The target is the lactose-specific IIA component of the phosphotransferase system (PTS) of Bacillota. Its binding site is a largely helical surface, and the binder is a 121-residue nanobody.

Target sequence: MEGLELICFEIISSVGMARSLYIEAIQEAKVGNFEQAQELIKQGDESFTEGHHSHAKLIQQEAGGEATQMTLLLTHAEDQLMSAEAFKILSQEFMDLYKEIKK

Starting nanobody: QVQLVESGGRLVQTGGSLRLSCAASGDYRSDILWGWFRQAPGKEREFVAAIIEEDGITYYADSVAGRFTISRDNAKNTVALQMNSLKPEDTAIYYCAATLESPSFWIKLYWGQGTQVTVSS

Modelled complex:
Amino acid sequence: MEGLELICFEIISSVGMARSLYIEAIQEAKVGNFEQAQELIKQGDESFTEGHHSHAKLIQQEAGGEATQMTLLLTHAEDQLMSAEAFKILSQEFMDLYKEIKK
Amino acid sequence: QVQLVESGGRLVQTGGSLRLSCAASGDYRSDILWGWFRQAPGKEREFVAAIIEEDGITYYADSVAGRFTISRDNAKNTVALQMNSLKPEDTAIYYCAATLESPSFWIKLYWGQGTQVTVSS
Repeated sequence: MEGLELICFEIISSVGMARSLYIEAIQEAKVGNFEQAQELIKQGDESFTEGHHSHAKLIQQEAGGEATQMTLLLTHAEDQLMSAEAFKILSQEFMDLYKEIKK
Repeated sequence: QVQLVESGGRLVQTGGSLRLSCAASGDYRSDILWGWFRQAPGKEREFVAAIIEEDGITYYADSVAGRFTISRDNAKNTVALQMNSLKPEDTAIYYCAATLESPSFWIKLYWGQGTQVTVSS
């Protein structure tokens, strides 16, 4: 069973990657490179899914009976997951917006 | 590509001290999180220590608290693990881990290849 801290490292890394990909996708869409932007969003979704799989390990561990101790490391992992989810949504919205602008 | 390179692992006596170092080779834009993990023969990899770049807060496993200190040297882009009062139970391969942002804004978790620490009685 993976320890809490290793799971936090995995979450921070995979959702951090997802967030970075979504931000880069917005930049590609901004200059009209929509095919590249879509590929970056796809890669972002893959990394985001990895982050959610790691996060699910915490839920499974609590179901096994041991309460998760809230630490600043865990809080940081949770806030990075939320940040990545926001950019997941925004990257699609910006993609749609730039396509509309450049018609 | 970024690689983590550990150094400093060796054979030491019980009660001794050892300093491990980890450096990221290659270009990266920023660091986010550093940590040390260890794996003894026949055991699962366990957490040792971590440092969060943003606020410098450190965390330690209960088994090493008060004996080990993680620190970061921003000028050298390295992370160190100072290990004091070493016990035979500290014998393990020590792995550096880091979450780093590449120049292309890609964020990944990197692992070193490990450095062997052996504590003899």

All structures and outcomes come from computational modelling, with no binding measured. Residues are numbered sequentially along each chain, not by an antibody scheme.

At the start, binder L33, F37, A50, A97 and L109 surround target F9. The binder's CDR2 loop meets target L72 and L73, while CDR3 follows the helix from S13 to L21. Each variant is compared with the parent sequence, the best design up to that point. All swaps are in the binder.

## Variant 1: positions 50, 107 and 109

A50->V, I107->M and L109->F together come out behind in the prediction and are not kept. In the parent sequence, A50 (CDR2) and L109 (CDR3) rest on target F9, and I107 (CDR3) covers target G16. The variant has no reliable docking position. Two larger side chains may crowd F9, but no swap is tested alone.

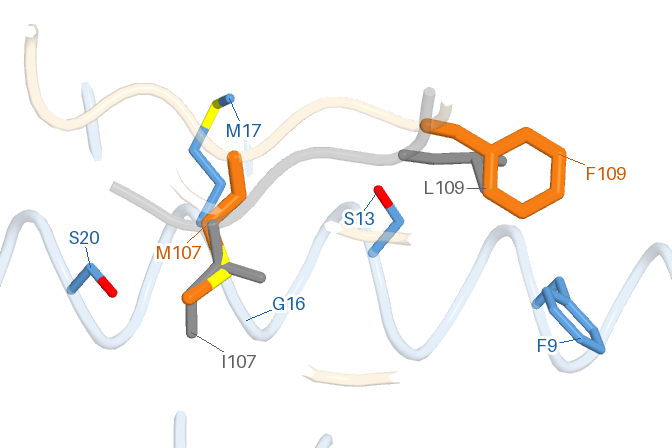
I107->M and L109->F near target F9, G16 and M17, with old side chains gray, new ones orange and target residues blue. Only one of the repeated predictions is pictured each time, with dashes for its possible hydrogen bonds; the text follows the consensus of the predictions, so the two can differ.

## Variant 2: positions 35, 52 and 57

The calculation disfavors G35->W, I52->M and I57->Y, so the parent sequence stands. G35 in CDR1 only grazes target F9, while the two CDR2 isoleucines lie against target L73 and L72, respectively. The model cannot place the variant with confidence. Tryptophan may need more room than glycine leaves, though the CDR2 swaps could also contribute.

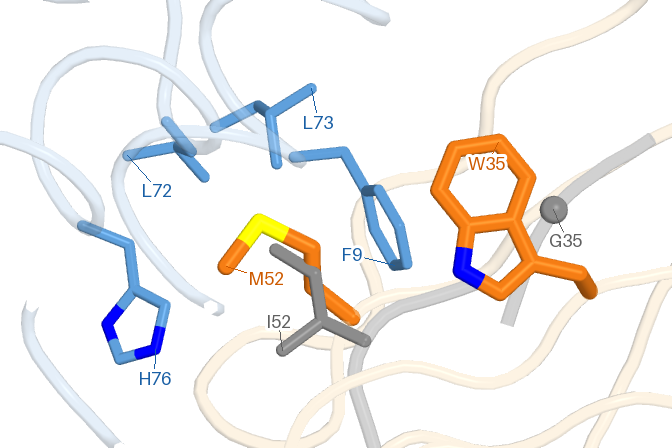
I52->M and G35->W near target F9, L72, L73 and H76.

## Variant 3: positions 35 and 105

With G35->M and F105->Q, predicted binding is weaker, and both swaps are dropped. Again no dependable complex emerges. F105 in CDR3 hydrogen-bonds to target S20 through its backbone, which glutamine could also do in principle. Suspicion therefore falls more on the added bulk beside target F9.

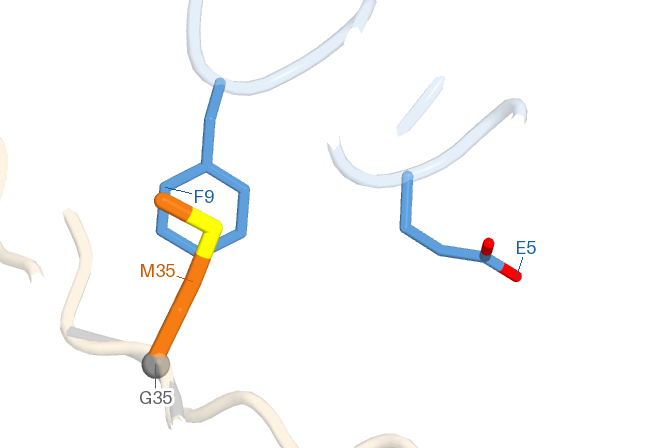
G35->M near target E5 and F9, with the variant overlaid on the earlier design's pose.

## Variant 4: position 99

T99->V is predicted to boost binding and enters the parent sequence. This CDR3 threonine both packs against target S13 and hydrogen-bonds to it. Valine has nearly the same shape, with a methyl replacing the hydroxyl, and keeps only the packing. The hydrogen bond may not repay the cost of removing a hydroxyl from water in these largely nonpolar surroundings.

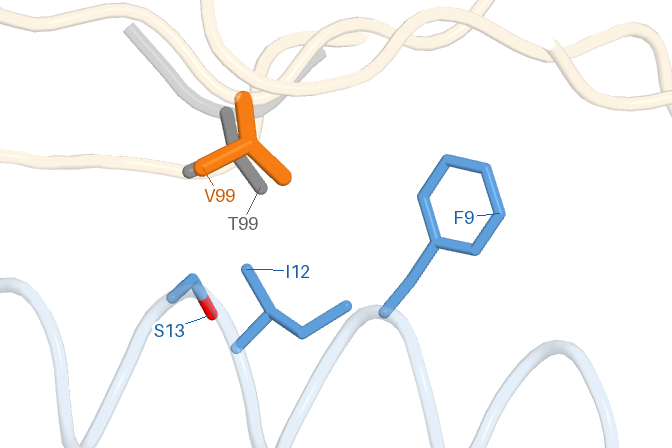
T99->V near target F9, I12 and S13.

## Variant 5: position 52

I52->L comes out ahead in the prediction and is carried forward. In the current parent sequence, the isoleucine makes only marginal contact with target L73, whereas leucine lies against target H76. Leucine branches farther from the backbone, which may fit the histidine ring better without changing size or polarity.

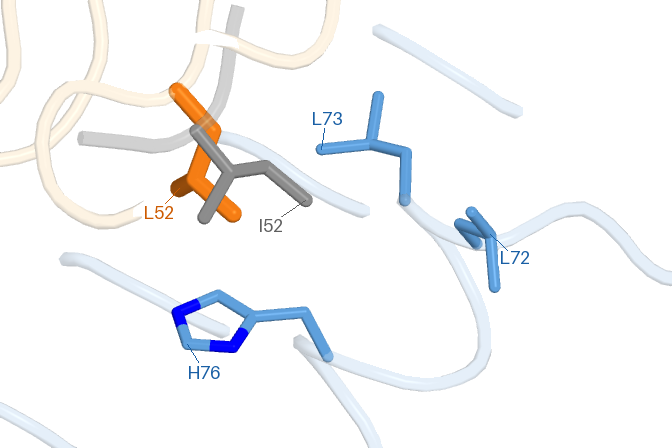
I52->L near target L72, L73 and H76.

## Variant 6: positions 52 and 108

L52->I with K108->G leaves predicted binding about the same, and neither is adopted. Isoleucine also reaches target H76 here, so that contact alone cannot explain leucine's earlier advantage. In CDR3, K108 leans on target M17, while glycine merely brushes target S13. Binder L109 gains a backbone hydrogen bond to S13, which may offset the loss.

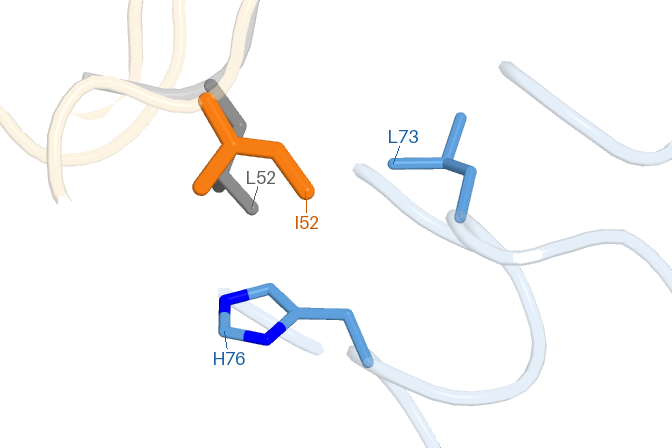
L52->I near target L73 and H76.

## Variant 7: positions 107 and 109

Predicted binding is much weaker with I107->S and L109->M, which are discarded. I107 covers target S13 and G16. Serine stays against G16 and hydrogen-bonds to the backbone of target S13 and M17, while M109 keeps leucine's contact with target F9 and adds E10. The new bonds may be a poor exchange for nonpolar cover of the helix, although methionine could share responsibility.

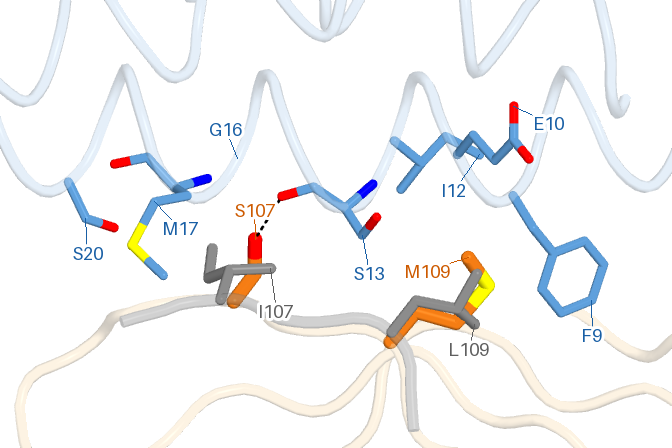
I107->S and L109->M near target F9, E10, S13, G16 and M17.

## Variant 8: positions 33, 35 and 109

L33->A, G35->Y and L109->P are strongly disfavored by the calculation, leaving the parent sequence unchanged. L33 in CDR1 bridges target F9 and L73, and L109 also touches F9. The variant finds no convincing placement. Alanine shortens the bridge, tyrosine adds bulk beside F9 and proline constrains the CDR3 backbone, so any of them could be responsible.

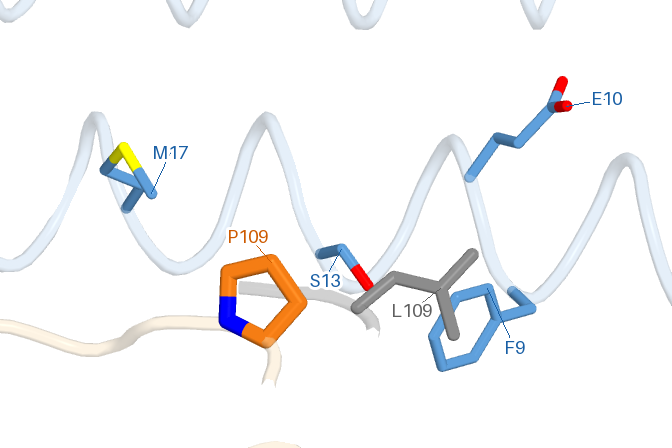
L109->P near target F9, E10, S13 and M17.

## Variant 9: positions 106 and 107

W106->A and I107->V give stronger predicted binding, and both join the parent sequence. Alanine retains tryptophan's contact with target M17. Valine keeps isoleucine's contacts with target S13 and G16 and adds M17, while framework E44 loses its packing on target M1. Smaller nonpolar side chains may let CDR3 settle closer to the helix, but the gain belongs to the pair.

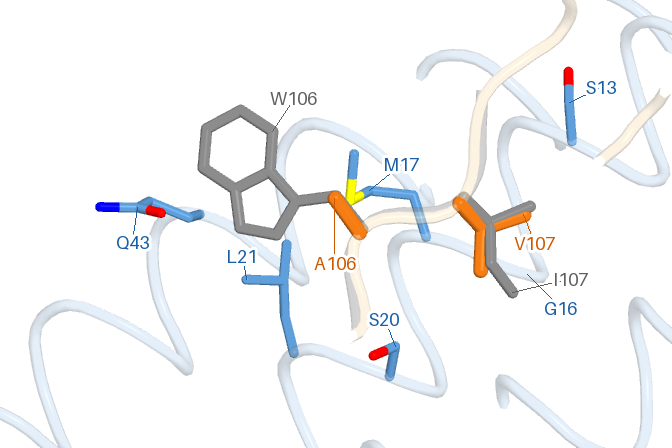
I107->V and W106->A near target S13, G16, M17 and S20.

## Variant 10: position 32

The calculation is essentially indifferent to I32->E, which is not retained at this step. The CDR1 isoleucine hardly reaches target I12, whereas glutamate packs against it, presumably through its carbon chain. Binder V99 also gains contact with I12, but binder K108 loses target M17. These changes may cancel.

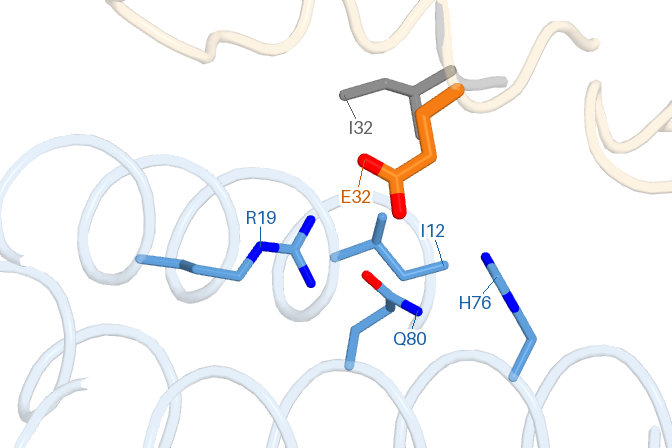
I32->E near target I12, R19, H76 and Q80.

## Variant 11: positions 53 and 108

E53->V and K108->G come out roughly level in the prediction, so the parent sequence remains. Neither glutamate nor valine at CDR2 position 53 touches the target consistently. Glycine again trades lysine's contact with target M17 for a faint one with S13. Two neutral results with this swap suggest that the lysine contributes little.

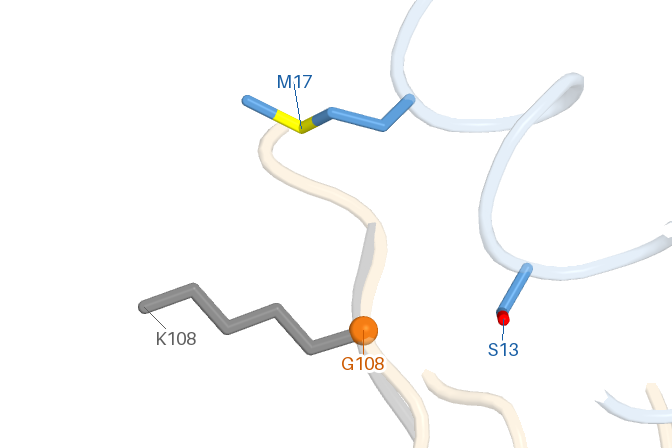
K108->G near target S13 and M17.

## Variant 12: positions 32, 53 and 59

The calculation favors I32->E, E53->V and Y59->F together, and all three are carried forward. E32 packs against target I12 and this time also hydrogen-bonds to target H76. V53 still has no steady contact.

In CDR2, phenylalanine preserves tyrosine's packing on target L72 and L73. The tyrosine's initial hydrogen bonds to their backbone are already absent in the parent sequence, so its hydroxyl may be expendable. Although the other two swaps appear in earlier neutral variants, Y59->F is never tested alone and cannot take sole credit.

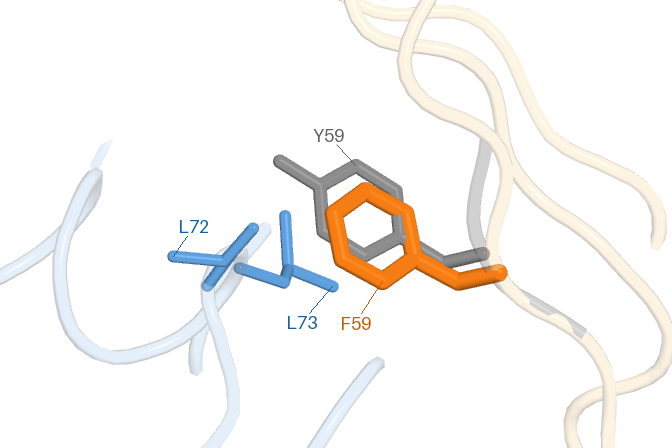
Y59->F near target L72 and L73.

## Variant 13: position 35

G35->V is predicted to diminish binding sharply and is rejected. Glycine sits just within reach of target F9, and with valine the model no longer settles on a complex. This single swap isolates a position also changed in variants 2, 3 and 8. The absence of a side chain probably leaves room for F9 or preserves the nanobody's local shape.

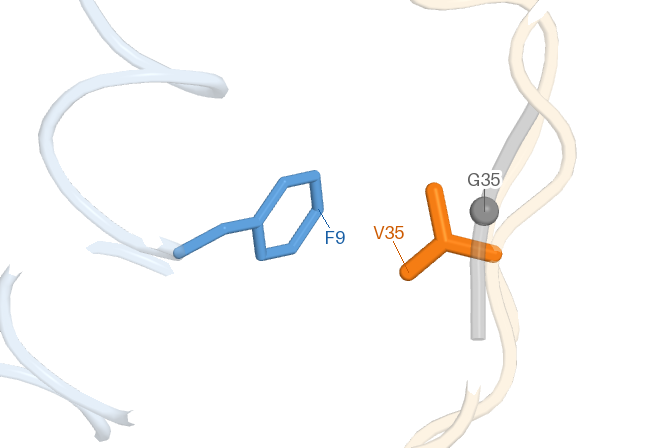
G35->V beside target F9.

## Variant 14: positions 33 and 34

L33->M with W34->R falls far behind in the prediction and is set aside. Methionine keeps target F9 but exchanges L73 for I12. CDR1 position 34 only skims F9 with either side chain.

Elsewhere, binder E101 gains a hydrogen bond to target S20, and binder F105 meets target E24. However, the E32 bond to target H76 and the I57 contact with target L72 disappear. The binder seems to shift away from the L72–H76 patch, possibly through loss of the leucine bridge or because arginine disturbs the fold.

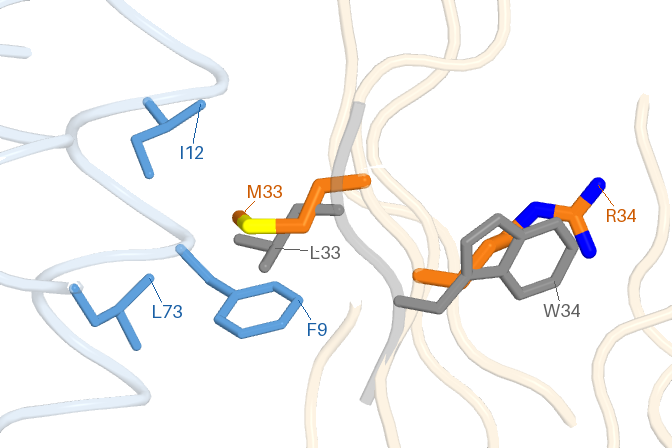
L33->M and W34->R near target F9, I12 and L73.

## Variant 15: positions 99 and 106

V99->Y and A106->W make predicted binding far weaker, and neither is kept. Small side chains against target S13 and M17 give way to large rings, and no trustworthy complex results. Earlier parent sequences accommodate W106, so tyrosine crowding the helix near S13 is the likelier cause, though it is not isolated.

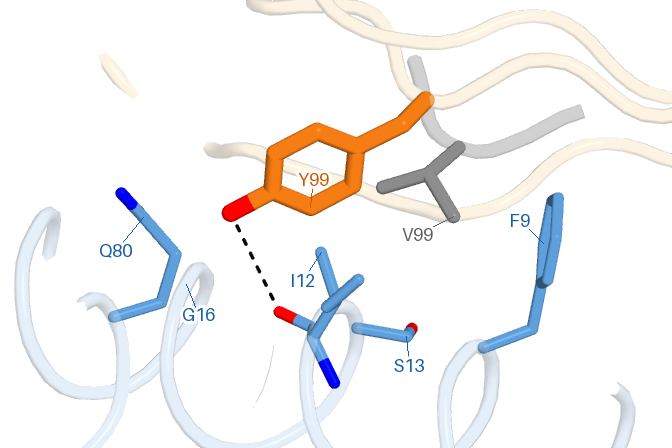
V99->Y near target F9, I12, S13 and G16.

## Variant 16: positions 33, 59 and 109

L33->P, F59->Y and L109->T are heavily disfavored by the calculation and are not adopted. Proline keeps target F9 and L73 and adds I12, which binder V99 also reaches. Tyrosine leaves target L72 and L73 for T71, and threonine trades packing on F9 for a hydrogen bond to target S13.

Binder A50 loses F9, A106 loses target M17, and E44 loses a hydrogen bond to the backbone of target M1. Thinner nonpolar packing plausibly outweighs the new contacts, but the swaps cannot be separated.

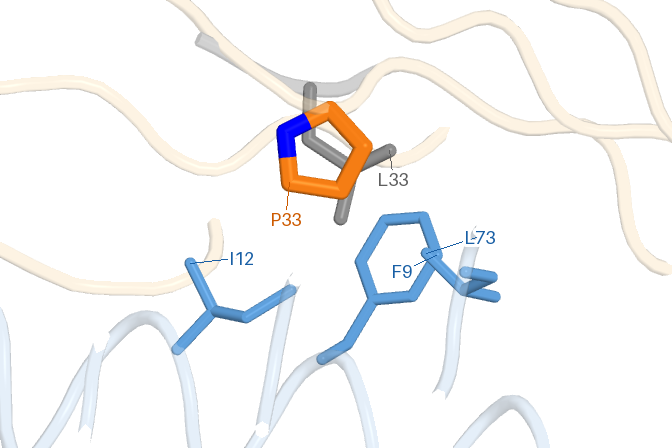
L33->P near target F9, I12 and L73.

## Final design

Variant 12 is the best overall, with a confidently modelled interface and much stronger predicted binding than the start. It carries I32->E, I52->L, E53->V, Y59->F, T99->V, W106->A and I107->V.

Final sequence: QVQLVESGGRLVQTGGSLRLSCAASGDYRSDELWGWFRQAPGKEREFVAAILVEDGITFYADSVAGRFTISRDNAKNTVALQMNSLKPEDTAIYYCAAVLESPSFAVKLYWGQGTQVTVSS

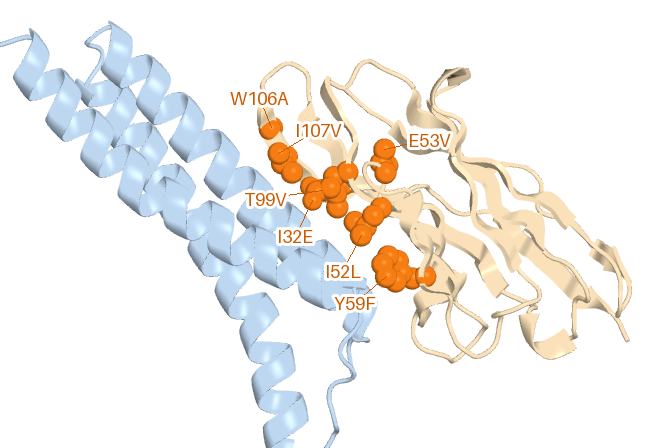
The whole final complex, with the target pale blue, the binder pale orange and side chains that differ from the start as orange spheres.

## What the target wants

The predictions favor a close, nonpolar fit around target F9, supplied by binder L33, F37, A50, A97 and L109, with glycine at 35. Framework F37, F47 and W111 also cover target E5 and L6, though they are never varied.

Along target S13, G16 and M17, the calculation prefers compact nonpolar side chains: valine at binder position 99, and alanine with valine at 106 and 107. Target L72 and L73 are met by hydrophobic L33, I57 and F59, and target H76 by L52 and a hydrogen bond from E32. Binder positions 53 and 108 appear tolerant.

The clearest thing to avoid is a side chain at 35. Variants with a large ring at 99, polar residues at 107 or 109, or any tested replacement of L33 or L109 also fare worse, though always alongside other swaps. Across these predictions, extra hydrogen bonds do not make up for lost nonpolar packing.